# Mutating an antibody Fv against ferredoxin

Target, ferredoxin: MKVTLIPERCIACGLCQTYSDLFDYHDNGIVKFYQDDQLLAKEVESQPEILEAIKNCPTRALLKD

Starting Fv, with VH and VL each numbered sequentially: VH: QVQLVQSGAEVKKPGSSVKVSCKASGGSISSNIVSWVRQAPGQGLEWMGWIRAKVGVTNYAQKFQGRVIITADESSNTAYMELNSLKSEDTAVYYCAKQTLVKTRDSGSVTPVWLGIWGQGTMVTVSS VL: DIVLTQTPLSLPVSLGDQASISCRSSQSVVHSSGINSLHWYLQKPGQSPKLLIYKDSNRFSGVPDRFSGSGSGTDFTLKISRVEAEDLGVYFCSQLDSALHITFGAGTKLELK

Co-folded model of the target and the binder:
Amino acid sequence: MKVTLIPERCIACGLCQTYSDLFDYHDNGIVKFYQDDQLLAKEVESQPEILEAIKNCPTRALLKD
Amino acid sequence: QVQLVQSGAEVKKPGSSVKVSCKASGGSISSNIVSWVRQAPGQGLEWMGWIRAKVGVTNYAQKFQGRVIITADESSNTAYMELNSLKSEDTAVYYCAKQTLVKTRDSGSVTPVWLGIWGQGTMVTVSS
Amino acid sequence: DIVLTQTPLSLPVSLGDQASISCRSSQSVVHSSGINSLHWYLQKPGQSPKLLIYKDSNRFSGVPDRFSGSGSGTDFTLKISRVEAEDLGVYFCSQLDSALHITFGAGTKLELK
């Protein structure tokens, strides 16, 4: 499954990290992938906690294909 | 260090409005989530709403929907909370609180904490 | 919306006592991720609340190690191993839900006997 970030939609709420360690934040609170400051799309195994993070993002800053 | 300084105490009549200000120093008000929380005398904390001004998003507690307006002015680095149609039950201390981003030393991960830094509070008294 | 139930509402202590404060959430976050997002605040007399413990068990900067937080499912506990005078005040737990609403517990007043 390919997960894509849309940082410009992010409100720095911090909810996605409560679901999955895949997600982290820049020093301004905007979403990024854990241990990667530059990557905007990542191929990962489909996991329930990642799907929940995407579903519950209030501004749709997290997408799956 | 980030500090939040709020406007002074106010005495208001029922049916009027109040607008409380919250000015940040040492950080940007518009770049982080700013929340408003009130505390009636002798009572607990009650969330009113928050703003993420940079992306133009607000959210209000249902109890205050239609009466509260939360705004921010980037040029003055100040957030505002306006509460309309005041009642005696609105007598409370009103706090602003700014999001803090806490970095763990072990992993370098960042944790947003929405109510990380609090203003000193503004007493609003509504009396007839 | 989440409901946070704190017990006790009042906790009389002597200096040097161990104190334990409970917070129970009406909704569990354990089912989805196992990550607890409960925060603890201390409001000393005449002051604003201040962050004490974030994300269940992490001490905020400057918080003494006599404070510890723990939690499982819907049940969370704040412990103070040796109460000092500066620890007196009202303790609140707080959660942010998936609708981005903030909920507080009613508070626990830590006070001298």
């Amino acid at each position: 499954m390919k997960v894509t970030l849309i940082p410009e939609r992010c409100i720095a709420c911090g909810l996605c990290q409560t679901y999955s360690d895949l997600f982290d934040y820049h020093d301004n609170g905007i979403v990024k992938f854990y241990q990667d400051d530059q990557l905007l799309a990542k191929e990962v195994e489909s996991q329930p906690e990642i799907l929940e993070a995407i579903k519950n993002c209030p501004t749709r800053a997290l997408l799956k294909d | 260090q980030v500090q939040l300084v709020q406007s002074g105490a106010e005495v208001k009549k029922p049916g009027s409005s109040v607008k409380v200000s919250c000015k940040a120093s040492g950080g940007s008000i518009s770049s982080n989530i700013v929340s408003w929380v009130r505390q009636a005398p002798g009572q607990g904390l009650e969330w009113m709403g928050w703003i993420r001004a940079k992306v133009g998003v607000t959210n209000y507690a249902q109890k205050f929907q239609g009466r509260v307006i939360i705004t921010a002015d980037e040029s003055s680095n100040t957030a505002y909370m306006e509460l309309n149609s005041l009642k005696s039950e609105d007598t409370a201390v009103y706090y602003c609180a700014k999001q803090t981003l806490v970095k763990t030393r072990d992993s370098g991960s960042v944790t947003p904490v929405w109510l990380g830094i609090w203003g000193q509070g503004t007493m609003v008294t509504v009396s007839s | 919306d989440i409901v946070l139930t704190q017990t006790p509402l009042s906790l009389p202590v002597s200096l040097g006592d161990q104190a334990s404060i409970s917070c129970r959430s009406s909704q569990s976050v354990v089912h989805s991720s196992g990550i607890n997002s409960l925060h603890w605040y201390l409001q000393k007399p005449g002051q604003s609340p201040k962050l004490l413990i974030y994300k269940d068990s992490n001490r905020f900067s400057g918080v003494p190690d006599r404070f510890s937080g723990s939690g499982s499912g819907t049940d969370f506990t704040l412990k103070i191993s040796r109460v000092e005078a500066e620890d007196l005040g009202v303790y609140f737990c707080s959660q942010l839900d998936s609708a981005l609403h903030i909920t507080f517990g009613a508070g626990t007043k830590l006070e001298l006997k």

Every structure and binding outcome here was predicted, and none was measured.

## Trial 1: VH L101->F/S109->R

This pair improved predicted binding and became the template, the best design so far. VH F101 kept leucine's packing on target N28 and G29 and added A12. Where serine had only grazed the target, VH R109 hydrogen-bonded to the D21 and F23 backbone and packed against D21, D24 and Y34. Arginine's reach and charge plausibly suited this acidic patch, although either mutation could have contributed.

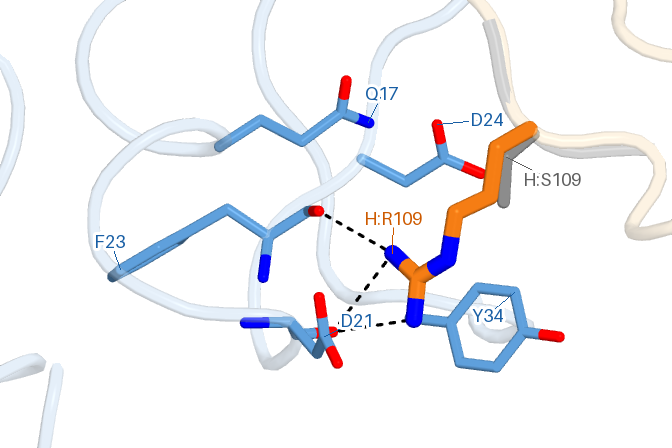
VH S109->R beside target D21, F23, D24 and Y34, with the old side chain gray, the new one orange and the target blue. Here and below, any dashes link polar atoms that lie close in one sampled model; some don't hold up in repeat predictions, and the text doesn't count them.

## Trial 2: VH V55->H

Following this mutation, predicted binding was enhanced, and it joined the template. Histidine retained valine's packing on target I11 and added a hydrogen bond to the E8 backbone. That bond, impossible for valine's side chain, probably explained the gain.

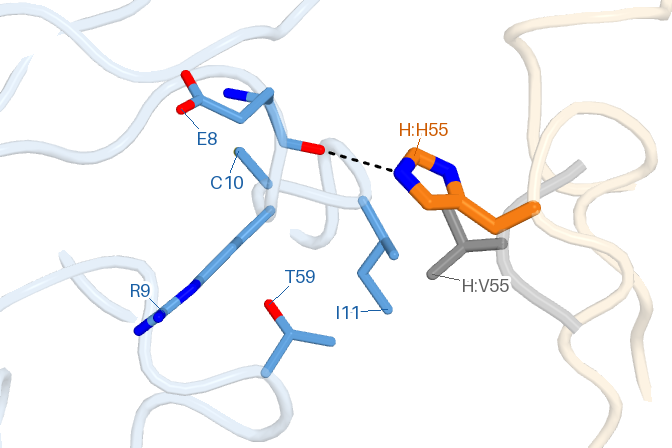
VH V55->H beside target E8, R9, C10 and I11.

## Trial 3: VH S107->Y

With this mutation, the Fv was expected to bind less well, so it was dropped. Serine had brushed target Y34, whereas tyrosine found no stable partner. So small a contact change left the loss largely unexplained.

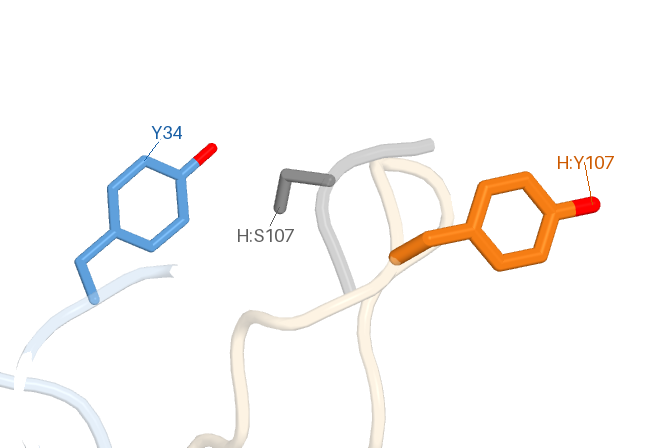
VH S107->Y near target Y34.

## Trial 4: VH S31->D/VL L100->W

Calculations indicated that this pair strongly disfavored complex formation, and it was discarded. VL W100 packed on target C13, L15 and P58, just as leucine had, while VH D31 gained only a glancing contact with N28. The contacts did not explain the loss, though tryptophan's bulk or added negative charge near an acidic surface might have.

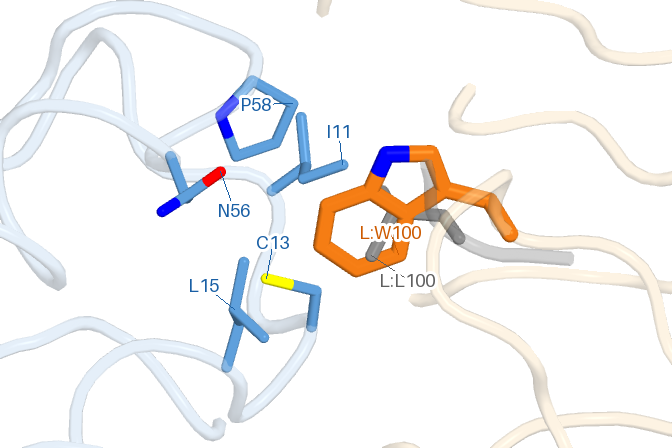
VL L100->W beside target C13, L15 and P58.

## Trial 5: VH S107->Q/VL D97->Y

The predicted result was much poorer binding, leaving the template unchanged. Like their predecessors, VH Q107 only skimmed target Y34 and VL Y97 only skimmed L15. Elsewhere, VH W50 gained packing on target I11, and VL H31 and VL S33 gained hydrogen bonds to T18. These additions offered no explanation for the decline.

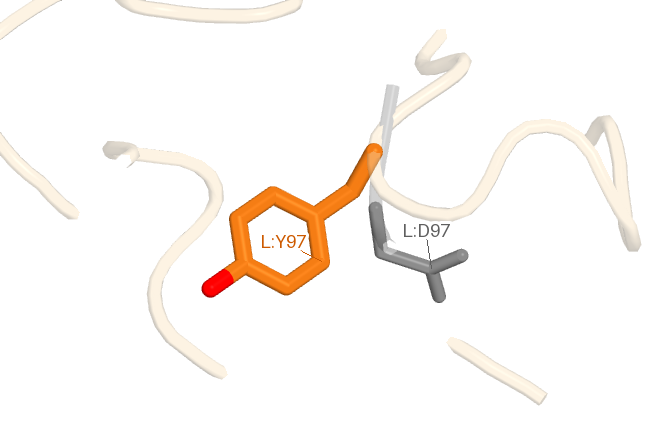
VL D97->Y, with no target residue close enough to draw.

## Trial 6: VH S107->L/VL L96->G

After these mutations, modelled binding fell sharply, and neither was kept. VH S107 had lightly touched target Y34, and VL L96 had grazed C13 and L15. The variant could not be placed reliably on the target, so its contacts were unknown. Glycine may have loosened CDR-L3, but this was also another loss involving VH S107.

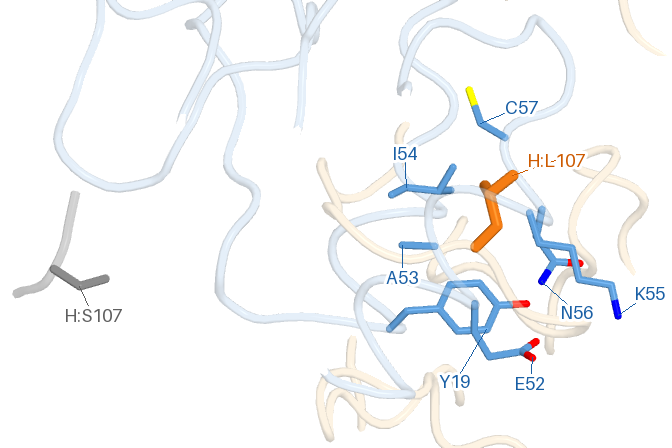
VH S107->L, with the variant laid onto the template's pose and target Y19 and E52 through C57 drawn.

## Trial 7: VH F101->T/VL K55->T

This variant was expected to bind more weakly and was set aside. VH T101 exchanged packing on target A12, N28 and G29 for packing and a backbone hydrogen bond at D27. VL T55 lost lysine's hydrogen bond to target Q17. Despite new contacts elsewhere, VH R52, VH Q99 and VH W114 lost their bonds to the backbone of target I11, A12 and C13, respectively, suggesting that the interface had shifted.

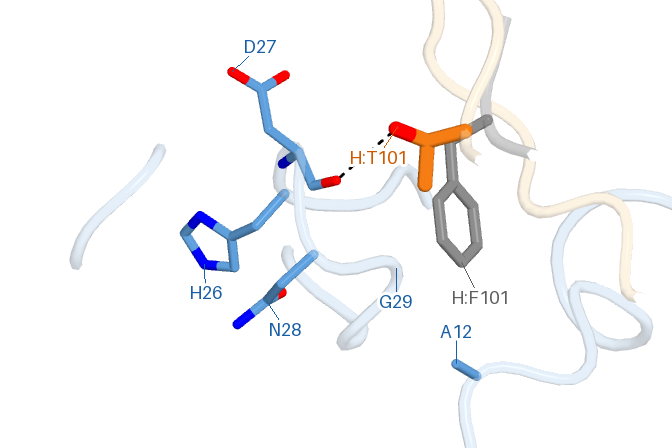
VH F101->T beside target A12, D27, N28 and G29.

## Trial 8: VH H55->L/VL S33->D

In the calculations, this pair disfavored the complex, so the template stood. VH L55 still packed on target I11 but could not hydrogen-bond to E8, consistent with the lesson of trial 2. VL D33 lost serine's faint contact with target D21, perhaps through repulsion between the carboxylates.

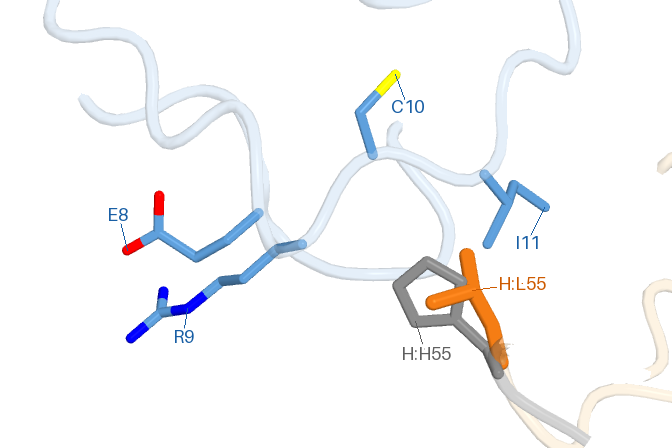
VH H55->L beside target E8 and I11.

## Trial 9: VH F101->W/R109->G

The outcome was far poorer predicted binding, and the pair was rejected. VH W101 kept target A12 and G29 but lost N28. VH G109 gave up arginine's hydrogen bonds and packing, merely brushing target D24 and Y25. That larger loss was the likelier cause, although tryptophan was not tested alone.

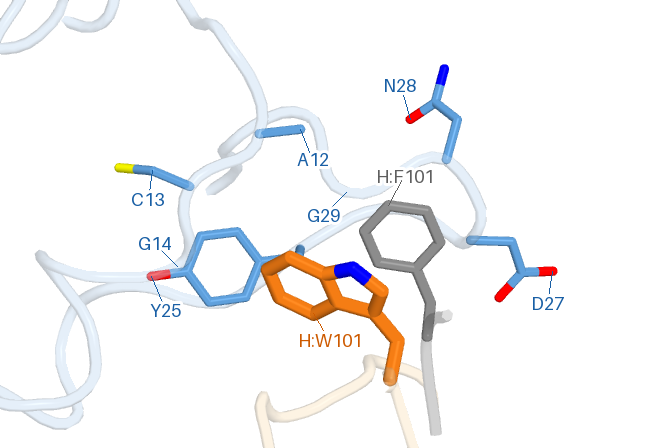
VH F101->W beside target A12, N28 and G29.

## Trial 10: VH Q99->R/VL V29->L

Following these mutations, computed binding was greatly reduced, and both were dropped. VH R99 kept glutamine's hydrogen bond to the target A12 backbone and added one to I11, but VH R52 lost its own bond there. The two arginines may have competed. VL L29 lost a slight contact with target T18, and new packing elsewhere evidently did not compensate.

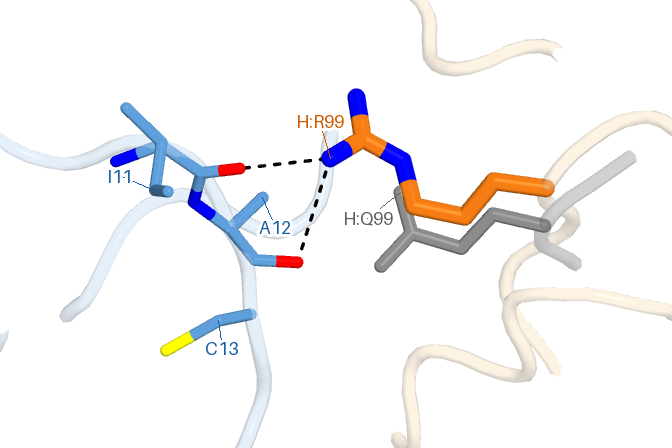
VH Q99->R beside target I11, A12 and C13.

## Trial 11: VH R105->P/VL S33->K

With this pair, the Fv was predicted to bind better, making it the new template. VL K33 turned serine's marginal contact with target D21 into packing and formed a salt bridge with E49, while VH F101 gained D27. Positive charge plausibly suited a site where aspartate had accompanied a loss. Neither residue at VH 105 held a target contact, though proline may have helped by stiffening CDR-H3.

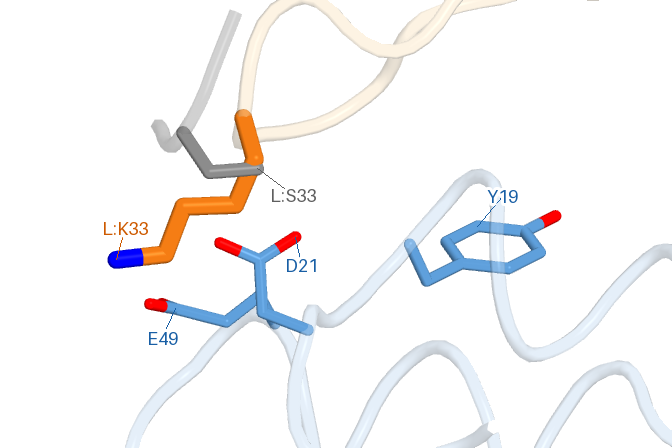
VL S33->K beside target Y19, D21 and E49.

## Trial 12: VH F101->L/R109->S

Calculations showed that this reversal of trial 1 strongly disfavored binding, so it was not retained. VH L101 lost target A12 and D27, keeping N28 and G29. VH S109 offered one hydrogen bond to target D24 in place of arginine's network around D21, F23 and Y34. The pair still mattered, though their separate shares remained unknown.

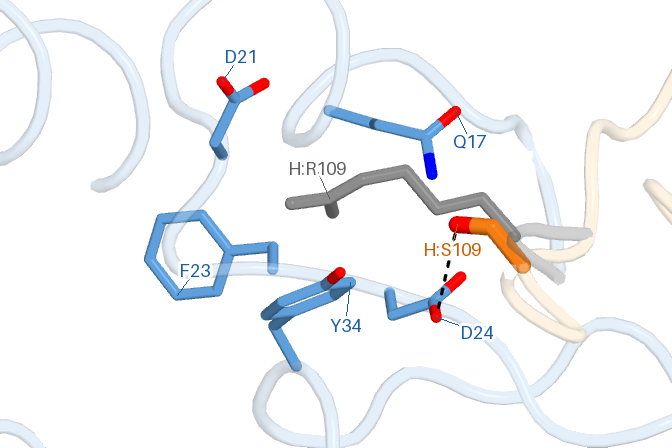
VH R109->S beside target D21, F23, D24 and Y34.

## Trial 13: VH K103->R

The result was essentially unaffected predicted binding, and the template kept lysine. Both side chains formed a salt bridge with target D27, so the two cations appeared interchangeable.

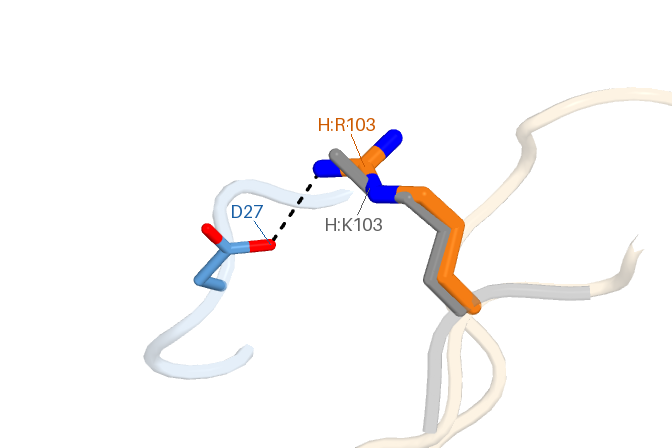
VH K103->R beside target D27.

## Trial 14: VH R52->K/P112->I

Following this pair, modelled binding was enhanced, and both entered the template. VH K52 preserved arginine's packing and backbone hydrogen bond at target I11. VH I112 kept proline's contacts with target C13, G14 and Y25 and added A12 and G29, while VH H55 gained a bond to the C10 backbone. Isoleucine probably covered these small residues more fully, but its effect was not isolated.

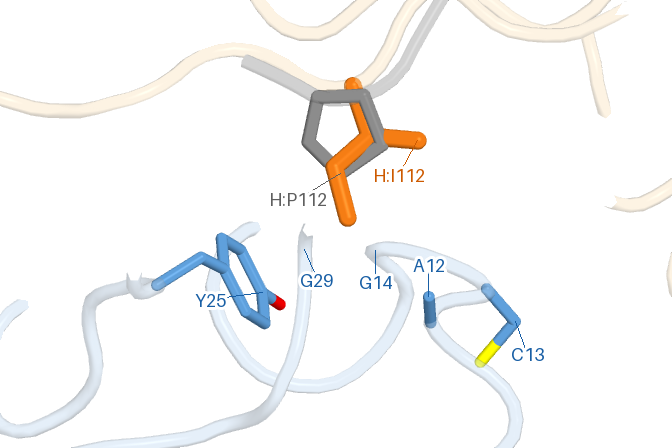
VH P112->I beside target A12, C13, G14, Y25 and G29.

## Trial 15: VH K103->R/VL L38->V

This variant was expected to bind about equally well and was not adopted. VH K103 had no stable target contact in this template, and arginine restored the salt bridge with D27 without evident benefit. Neither residue at VL 38 engaged the target.

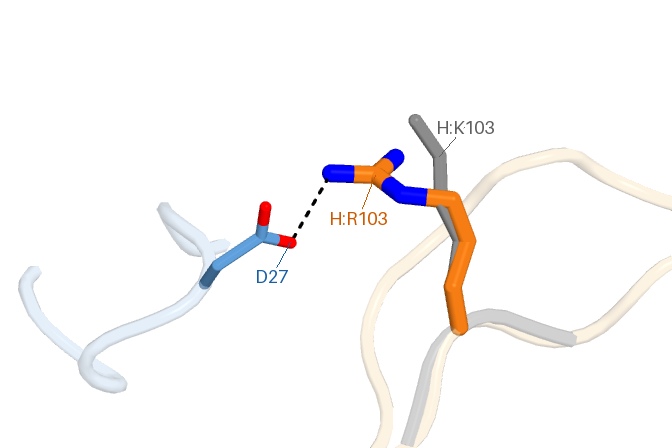
VH K103->R near target D27.

## Trial 16: VH R109->T/I112->G

Calculations indicated that this pair heavily disfavored complex formation, so it was discarded. No dependable binding arrangement emerged. Shortening both side chains presumably removed two anchors at once: arginine's bonds to target D21 and F23, and isoleucine's packing around G14 and Y25.

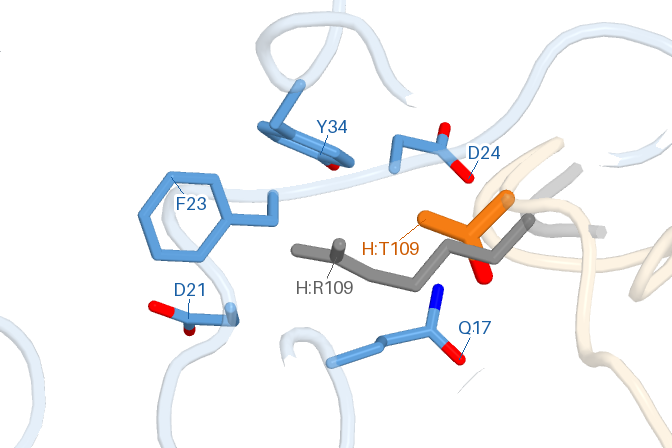
VH R109->T with target D21, F23, D24 and Y34.

## Trial 17: VH K103->R/VL G34->A

Predicted binding came out about the same, and the template remained. VH R103 again added a salt bridge with target D27. VL A34 grazed target T18, whereas glycine had grazed both T18 and Y19, a change apparently too peripheral to matter.

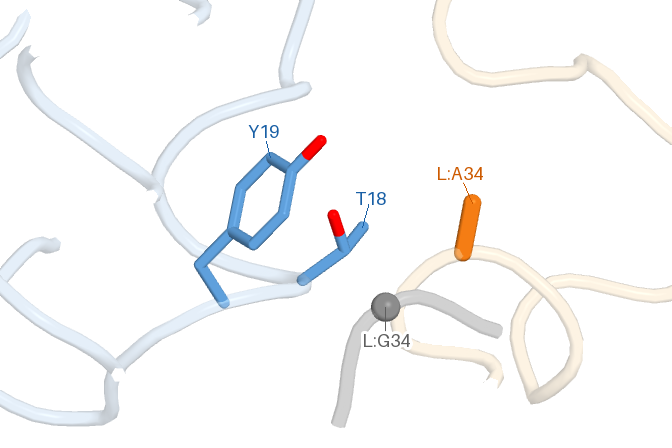
VL G34->A near target T18 and Y19.

## The best design

The template from trial 14 was best overall, with a confidently modelled interface and far better predicted binding than the starting Fv. It carried VH R52->K/V55->H/L101->F/R105->P/S109->R/P112->I and VL S33->K.

Final sequence: VH: QVQLVQSGAEVKKPGSSVKVSCKASGGSISSNIVSWVRQAPGQGLEWMGWIKAKHGVTNYAQKFQGRVIITADESSNTAYMELNSLKSEDTAVYYCAKQTFVKTPDSGRVTIVWLGIWGQGTMVTVSS VL: DIVLTQTPLSLPVSLGDQASISCRSSQSVVHSKGINSLHWYLQKPGQSPKLLIYKDSNRFSGVPDRFSGSGSGTDFTLKISRVEAEDLGVYFCSQLDSALHITFGAGTKLELK

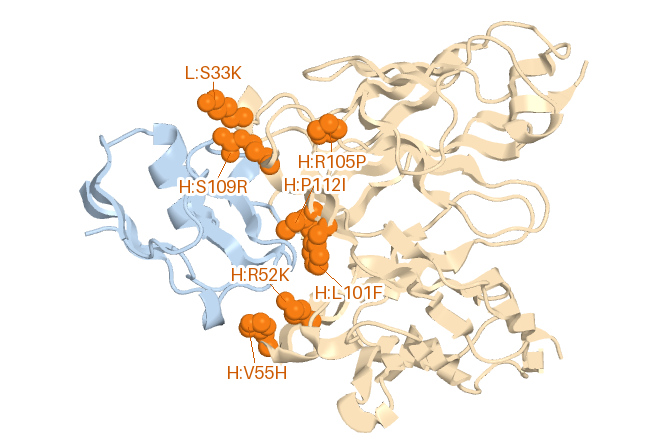
The final complex, with the target pale blue, the Fv pale orange and side chains differing from the start as orange spheres.

## What ferredoxin wanted from a binder

The predictions favored hydrogen bonds to the target backbone from E8 to C13, supplied by VH H55, VH K52, VH Q99 and VH W114. They also favored hydrophobic cover: VH W50 on target I11, VH F101 across A12 and D27 through G29, VH I112 around G14 and Y25, and VL L100 on C13, L15 and P58.

Near target D21 and D24, the models preferred a long cationic hydrogen-bond donor, VH R109, beside the backbone bonds from VH V110 to Q17 and D24. Lysine at VL 33 also accompanied a gain, although it finally packed on target Y19 alongside VL H31, without its E49 salt bridge. Bridging target D27 from VH 103 brought no clear advantage.

The predictions argued against enlarging VH S107 and, on evidence from paired mutations, against shortening VH R109, replacing VH F101 or VH H55, introducing aspartate at VH 31 or VL 33, and adding bulk at VH 99 or VL 100.